# Nanobody substitutions against a Pseudacidovorax helix-turn-helix protein

A lone tyrosine marks the site on this helix-turn-helix protein from Pseudacidovorax. It sits at the end of a helix, where the chain runs into a loop of glycine, isoleucine, valine, glutamine and proline residues. An alanine-rich helix lies nearby.

Target sequence: MAQGKRISTDIGDDALHTIQTLGAAAKAARLAAGEGQAAAAARLGVHVQTIGRIESGEPGVSVGHMVGLLALYGIGVQPQPPQDR

Starting nanobody: QVQLVETGGGLVQPGGSLRLSCTASGFKFSSYTMNWVRQAPGKGLEWLSGIFGKGLLLSYADSVKGRFTISRDNAKNTLYLQMNSLQPDDTAVYFCARNDKPGTFLRGRGLAYWGQGTQVTVSS

Modelled complex:
């Protein structure tokens, strides 16, 4: 019997909004390039459903796939140190 | 009143470097994506690069990728463009521009506020 631990998808509002922002940016860039999700999936080496999940900002998506999709369309991600308010 | 003021333009030899600055006021700088756009003589506007309000996302047009670096200092309300390996085709007026809505990253779409521009001339 296989026992796997699923990664939690309850990551809090700020993290969820960040993931959704990344997904929306990837989707906008793909549409601007005139590419369908299937073409993006082929380029990234994933199933087409993975593109849909990335673009909708599902909290359980692979960070490697999210960053990879953004990179296909020239969008870089750089870490930010915490900033004072 | 949103204000964007570009500085740092000038005359430079081919292969040279310049750093442009854009000082912003009248809005919460860290909430908005900032962009560099240029207009060469007799040509239309060309989006070059954009950077998200907190710097997490950035992007470059293919024409400048690898030569130009966008950055921002939110403590100083200042956007930067480091331009290396300049060529005569980079001669243009360079504009700082802000997206219309906070929290958006649209790779050059949705620009609503512009500076006056700064001239960069690369003489061969």

All structures and binding outcomes here are computed predictions, not measurements. Residues are numbered sequentially along each chain, without an antibody numbering scheme.

## Phe52 to Ser

Changing the binder's Phe52 to Ser, in CDR2, increases predicted affinity. The starting design cannot be placed reliably on the target, whereas this candidate can. Ser52 makes no lasting target contact, so the benefit may come from removing a bulky ring that hinders the fit. Ser52 is carried forward.

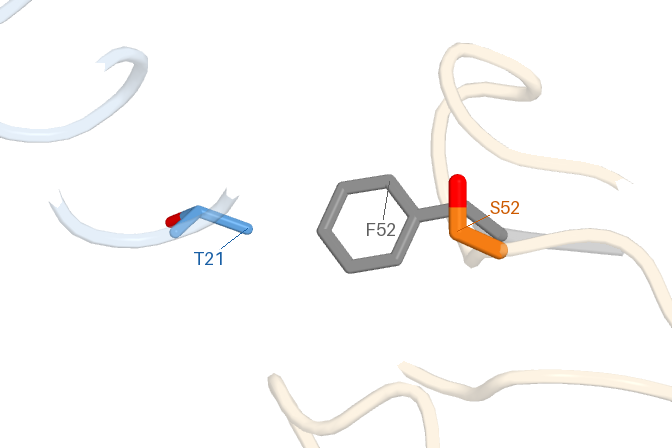
Phe52 to Ser is shown with target Thr21, with the old side chain in gray, the new one in orange and the target in blue. These views use one predicted model apiece and draw its polar contacts as dashes; the discussion ignores those that don't recur across predictions.

## Lys54 to His

With Lys54 to His in CDR2, the modelled interaction gets weaker. Lysine only grazes Gln80 in the target loop, while histidine forms a backbone hydrogen bond to it. These contacts do not explain the decline. Lys54 stays.

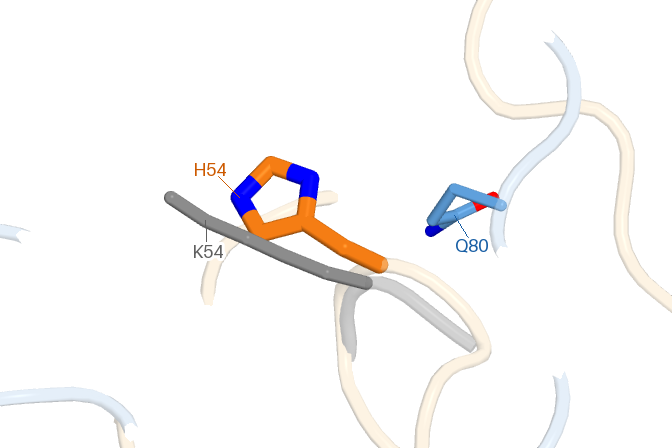
Lys54 to His appears beside target Gln80.

## Leu57 to Phe

Leu57 to Phe in CDR2 is predicted to be very harmful. Leucine rests against target Leu22 and Ile75, bridging a helix and the loop, but the phenylalanine candidate has no reliable placement. Both side chains are hydrophobic, which suggests that the ring is too large or rigid for this space. Leu57 is retained.

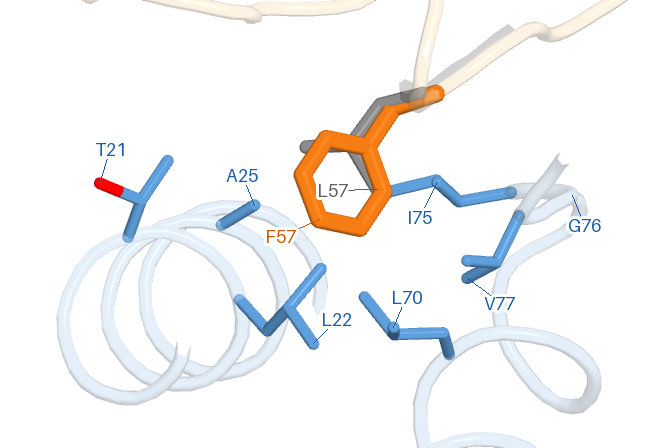
Leu57 to Phe is laid onto the earlier design's pose, among target Thr21, Leu22, Ala25, Leu70, Ile75, Gly76 and Val77.

## Ser59 to Asp

Predicted affinity decreases sharply with Ser59 to Asp in CDR2. Serine hydrogen-bonds to the backbone of target Gly74, and with aspartate the binder's position becomes uncertain. A hydroxyl can donate a hydrogen bond, whereas a carboxylate cannot and may be repelled by backbone oxygens. Ser59 stays.

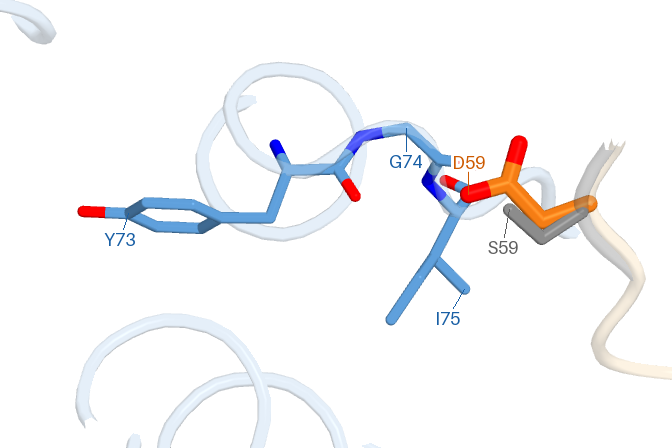
Ser59 to Asp is overlaid on the earlier design's pose, with target Tyr73, Gly74 and Ile75.

## Leu58 to Ser

Leu58 to Ser in CDR2 makes the nanobody much less likely to bind, by the model. Leucine shares a backbone-to-backbone hydrogen bond with target Gly76 and lies against Gly76 and Gln78. No dependable complex emerges with serine. It could make the same backbone bond, so the missing nonpolar bulk is the likelier cause. Leu58 is kept.

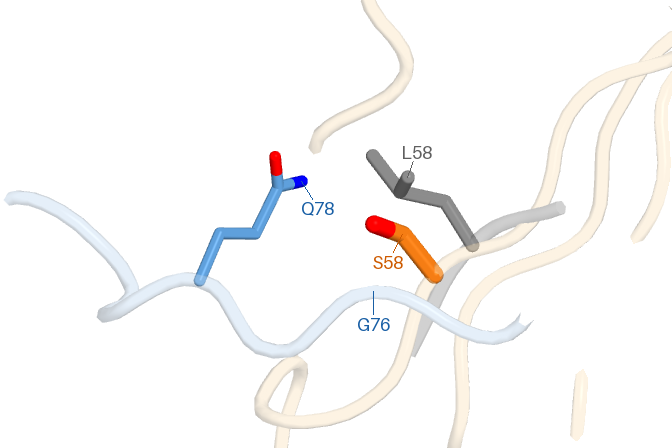
Leu58 to Ser is shown with target Gly76 and Gln78.

## Leu56 to Ile

With Leu56 to Ile in CDR2, the modelled interaction gets stronger. Both residues pair their backbone with that of target Gln78, but leucine touches target Leu22 and Val77, while isoleucine leans on Gln80. Elsewhere, binder Lys54 gains packing against target Gln80 and binder Phe105 against target Ala25, while binder Gly55 loses its backbone hydrogen bond to Gln80.

Isoleucine branches close to the backbone and favors an extended chain, which may suit this strand-like pairing. Ile56 joins Ser52 in the best design so far.

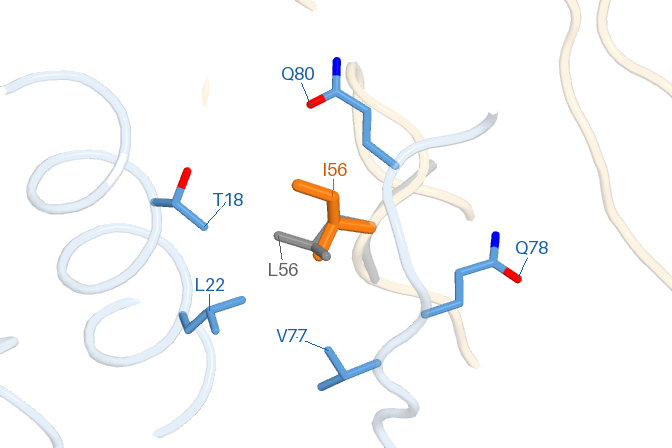
Leu56 to Ile appears among target Thr18, Leu22, Val77, Gln78 and Gln80.

## Leu58 to Asp

Leu58 to Asp is far inferior by the score. Leucine's backbone bond to target Gly76 and its packing across Gly76 and Gln78 give way to an uncertain arrangement. Like serine, aspartate probably covers too little of this surface, and burying its charge may add a cost. Leu58 remains.

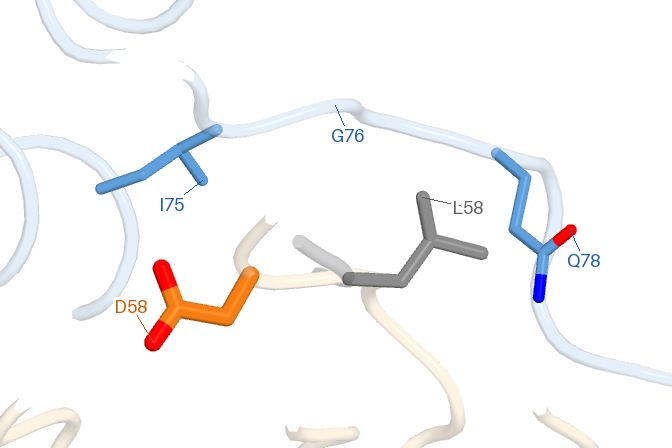
Leu58 to Asp is laid onto the earlier design's pose, beside target Ile75, Gly76 and Gln78.

## Phe105 to Tyr

In CDR3, Phe105 to Tyr greatly decreases predicted affinity. Phenylalanine sits against target Ala25 and Ile75, whereas tyrosine meets Ala32. Binder Thr104 takes over Ala25 and binder Leu106 takes over Ile75, while binder Arg107 moves its hydrogen bond from the backbone of target Tyr73 to that of Gly74.

CDR2 is affected too, as Lys54 loses its packing against target Gln80 and Ser59 its bond to Gly74. The added hydroxyl may fit poorly in the nonpolar patch and displace the ring. Phe105 stays.

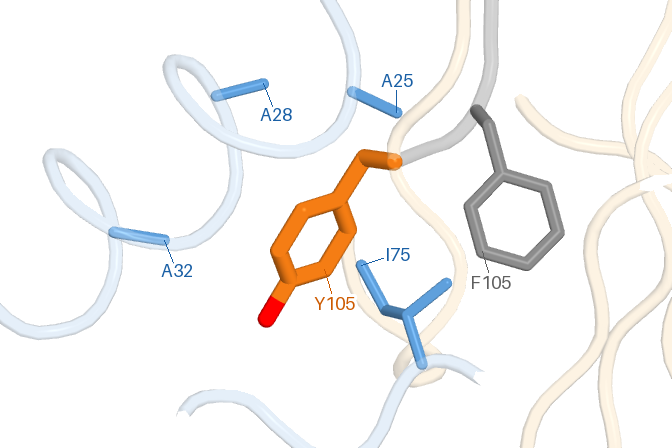
Phe105 to Tyr is shown with target Ala25, Ala28, Ala32 and Ile75.

## Phe105 to Leu

The modelled interaction gets much weaker with Phe105 to Leu. Leucine gives up target Ala25 and Ile75 and only brushes Ala28. Again, binder Leu106 picks up Ile75 and binder Arg107 switches from target Tyr73 to Gly74. Hydrophobicity alone seems insufficient without the ring's reach and flat face, and Phe105 is retained.

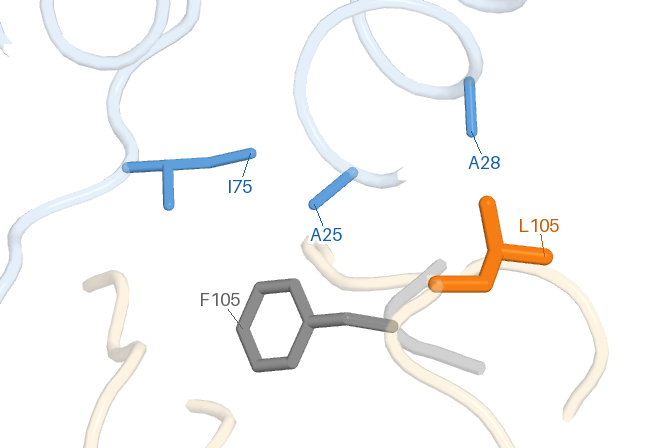
Phe105 to Leu appears with target Ala25, Ala28 and Ile75.

## Arg107 to Asn

Arg107 to Asn in CDR3 is predicted to be harmful. Arginine hydrogen-bonds to the backbone of target Tyr73, while asparagine makes only glancing contact with Tyr73 and Ile75. The shorter side chain probably cannot reach this helix end as well. Arg107 stays.

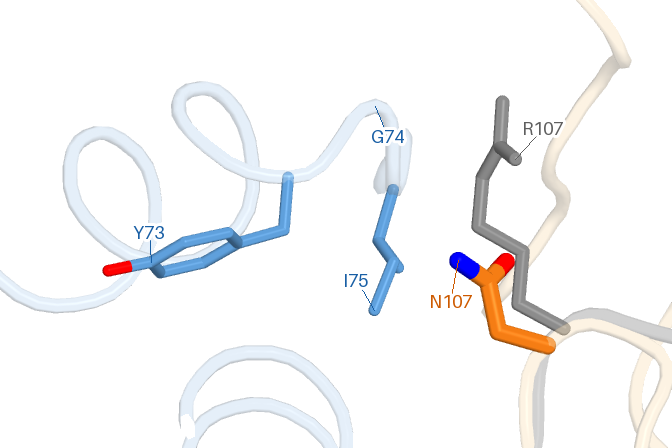
Arg107 to Asn is shown beside target Tyr73, Gly74 and Ile75.

## Phe105 to Val

The Phe105 to Val candidate is much less likely to bind, by the model. The ring's contacts with target Ala25 and Ile75 disappear, and valine finds no stable replacement. Binder Leu106 again meets Ile75, and binder Arg107 trades target Tyr73 for Gly74. Valine appears too short to span helix and loop, so Phe105 remains.

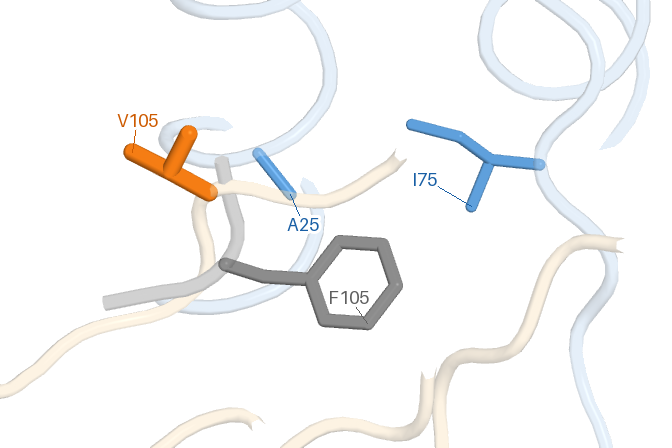
Phe105 to Val is drawn with target Ala25 and Ile75.

## Lys54 to Thr

Predicted affinity decreases with Lys54 to Thr. Lysine's packing against target Gln80 is replaced by a backbone hydrogen bond, and binder Ile56 shifts from target Gln80 to Val77. Histidine makes the same kind of bond and also fares worse, so lysine's long, flexible chain or its charge may matter more than that bond. Lys54 is kept.

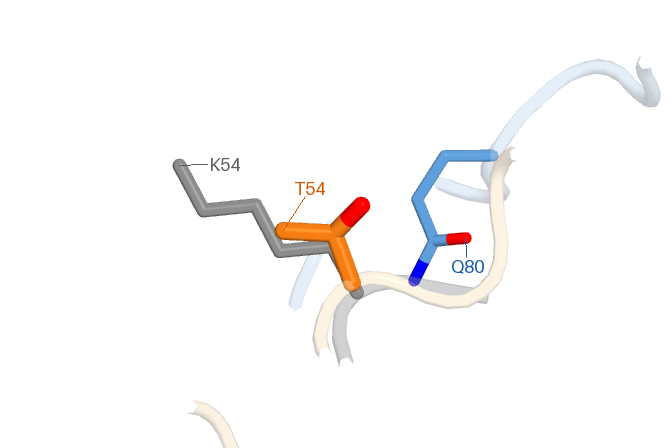
Lys54 to Thr appears next to target Gln80.

## Leu58 to Phe

Leu58 to Phe is predicted to be harmless, ranking about level with the best design so far. Phenylalanine preserves the backbone bond to target Gly76 and the packing against Gly76 and Gln78, and adds Val77. Set beside serine and aspartate, this suggests a need for hydrophobic bulk, with some freedom of shape. With no clear gain, Leu58 stays.

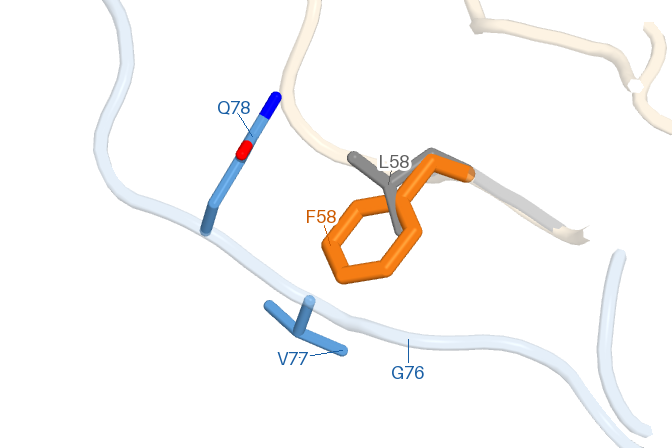
Leu58 to Phe is shown with target Gly76, Val77 and Gln78.

## Gly55 to Met

Gly55 to Met in CDR2 makes the modelled interaction far weaker. Glycine's backbone hydrogen-bonds to target Gln78, while the methionine candidate cannot be positioned with confidence. A side chain here may crowd the target loop or prevent a backbone turn that glycine adopts easily. Gly55 is retained.

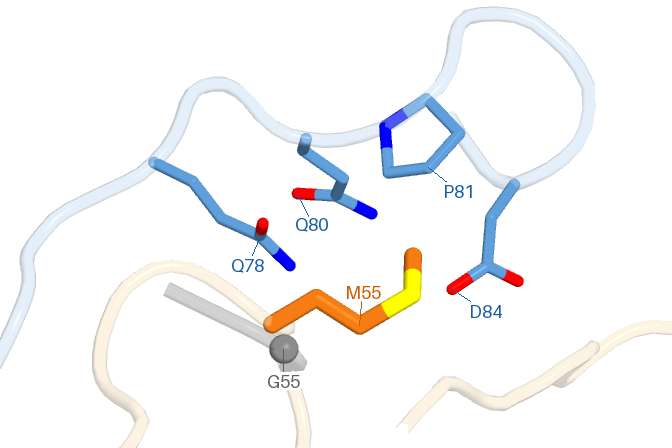
Gly55 to Met appears with target Gln78, Gln80, Pro81 and Asp84.

## Ser59 to Glu

Ser59 to Glu is predicted to be very harmful. Where serine bonds to the backbone of target Gly74, glutamate yields no reliable complex. Its extra length over aspartate brings no rescue, suggesting that negative charge or added size is poorly tolerated here. Ser59 remains.

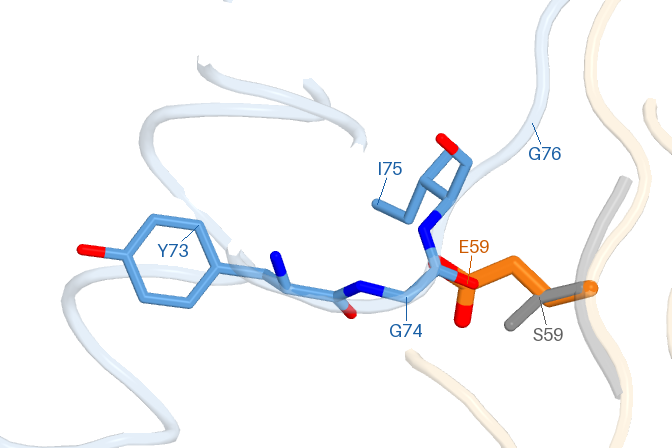
Ser59 to Glu is overlaid on the earlier design's pose, with target Tyr73, Gly74, Ile75 and Gly76.

## Phe105 to Glu

By the score, Phe105 to Glu is inferior. Glutamate holds no consistent contact, leaving binder Thr104 to meet target Ala24 and Ala25, and binder Leu106 to meet Ile75. Binder Lys54 loses its packing against target Gln80, and binder Ser59 and Arg107 lose their bonds to the target backbone.

A carboxylate is probably a poor match for this nonpolar patch, though the contacts do not explain why it costs less than tyrosine, leucine or valine. Phe105 stays.

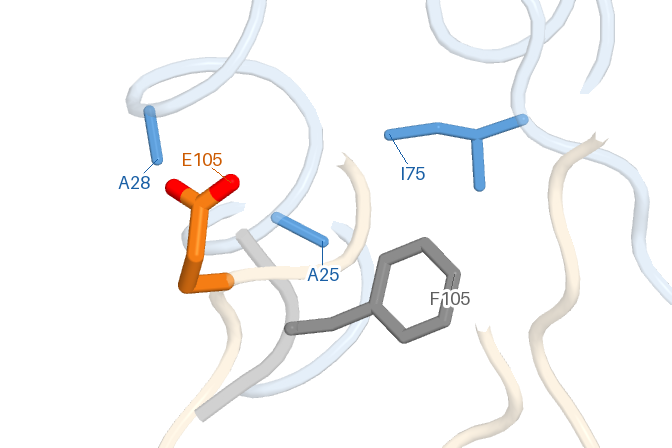
Phe105 to Glu is drawn with target Ala25, Ala28 and Ile75.

## Gly103 to Asp

Predicted affinity increases with Gly103 to Asp in CDR3. Glycine has no persistent target contact, whereas aspartate rests against target His17 on the alanine-rich helix. Binder Arg107 also exchanges its bond to target Tyr73 for packing against Ile75, so that bond appears dispensable. A carboxylate may pair favorably with histidine's polar ring, although only packing is modelled. Asp103 is carried forward.

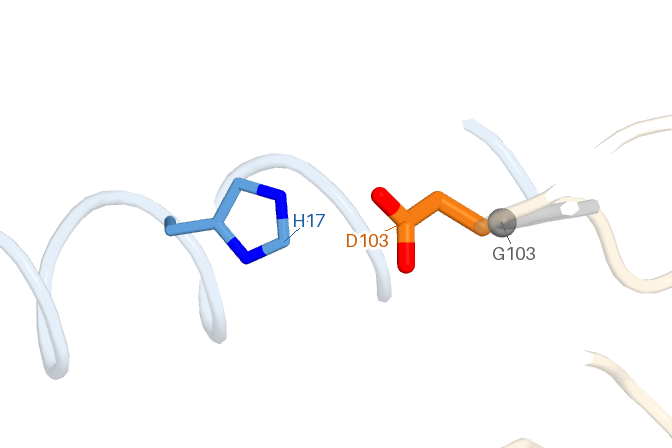
Gly103 to Asp is shown beside target His17.

## Lys28 to Thr

Lys28 to Thr in CDR1 leaves predicted affinity essentially unchanged. Neither residue keeps in contact with the target, consistent with a position outside the interface. The binder retains Lys28.

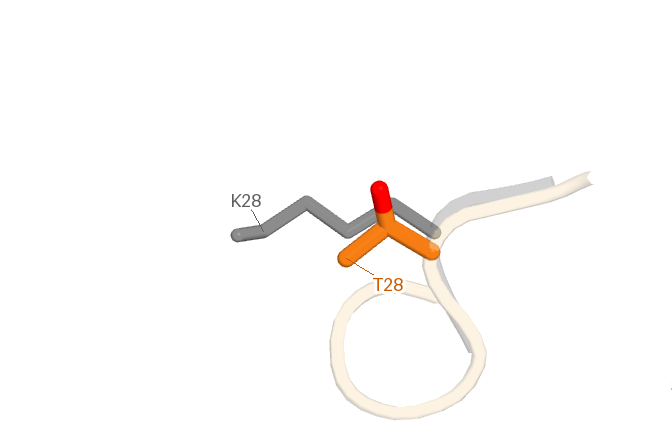
Lys28 to Thr is shown with no target residue close enough to draw.

## Phe52 to Ser, Leu56 to Ile and Gly103 to Asp together

The best design overall carries these three substitutions. It is far superior to the start by the score, and its interface is predicted with moderate confidence.

Final nanobody: QVQLVETGGGLVQPGGSLRLSCTASGFKFSSYTMNWVRQAPGKGLEWLSGISGKGILLSYADSVKGRFTISRDNAKNTLYLQMNSLQPDDTAVYFCARNDKPDTFLRGRGLAYWGQGTQVTVSS

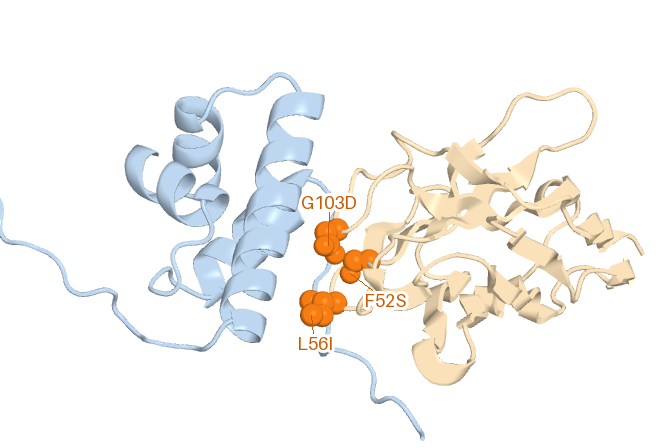
The whole final complex shows the target in pale blue and the binder in pale orange, with side chains that differ from the start as orange spheres.

## What this target wants from a binder

The predictions favor a CDR2 that runs along the target loop from Gly74 to Gln80, with backbone bonds from binder Gly55 and Ile56 to target Gln78, and from binder Leu58 to target Gly76. Around those bonds they prefer a small serine at 52, a long lysine at 54, glycine at 55 and isoleucine at 56. Binder position 57 suits leucine against target Leu22 and Ile75, 58 accepts leucine or phenylalanine, and 59 suits a small hydroxyl.

In CDR3, they favor Phe105 spanning target Ala25 and Ile75, Asp103 against target His17, and the long Arg107 reaching Ile75. They argue against phenylalanine at 52 or 57, histidine or threonine at 54, methionine at 55, short polar residues at 58 or 107, acids at 59, and every tested replacement of Phe105.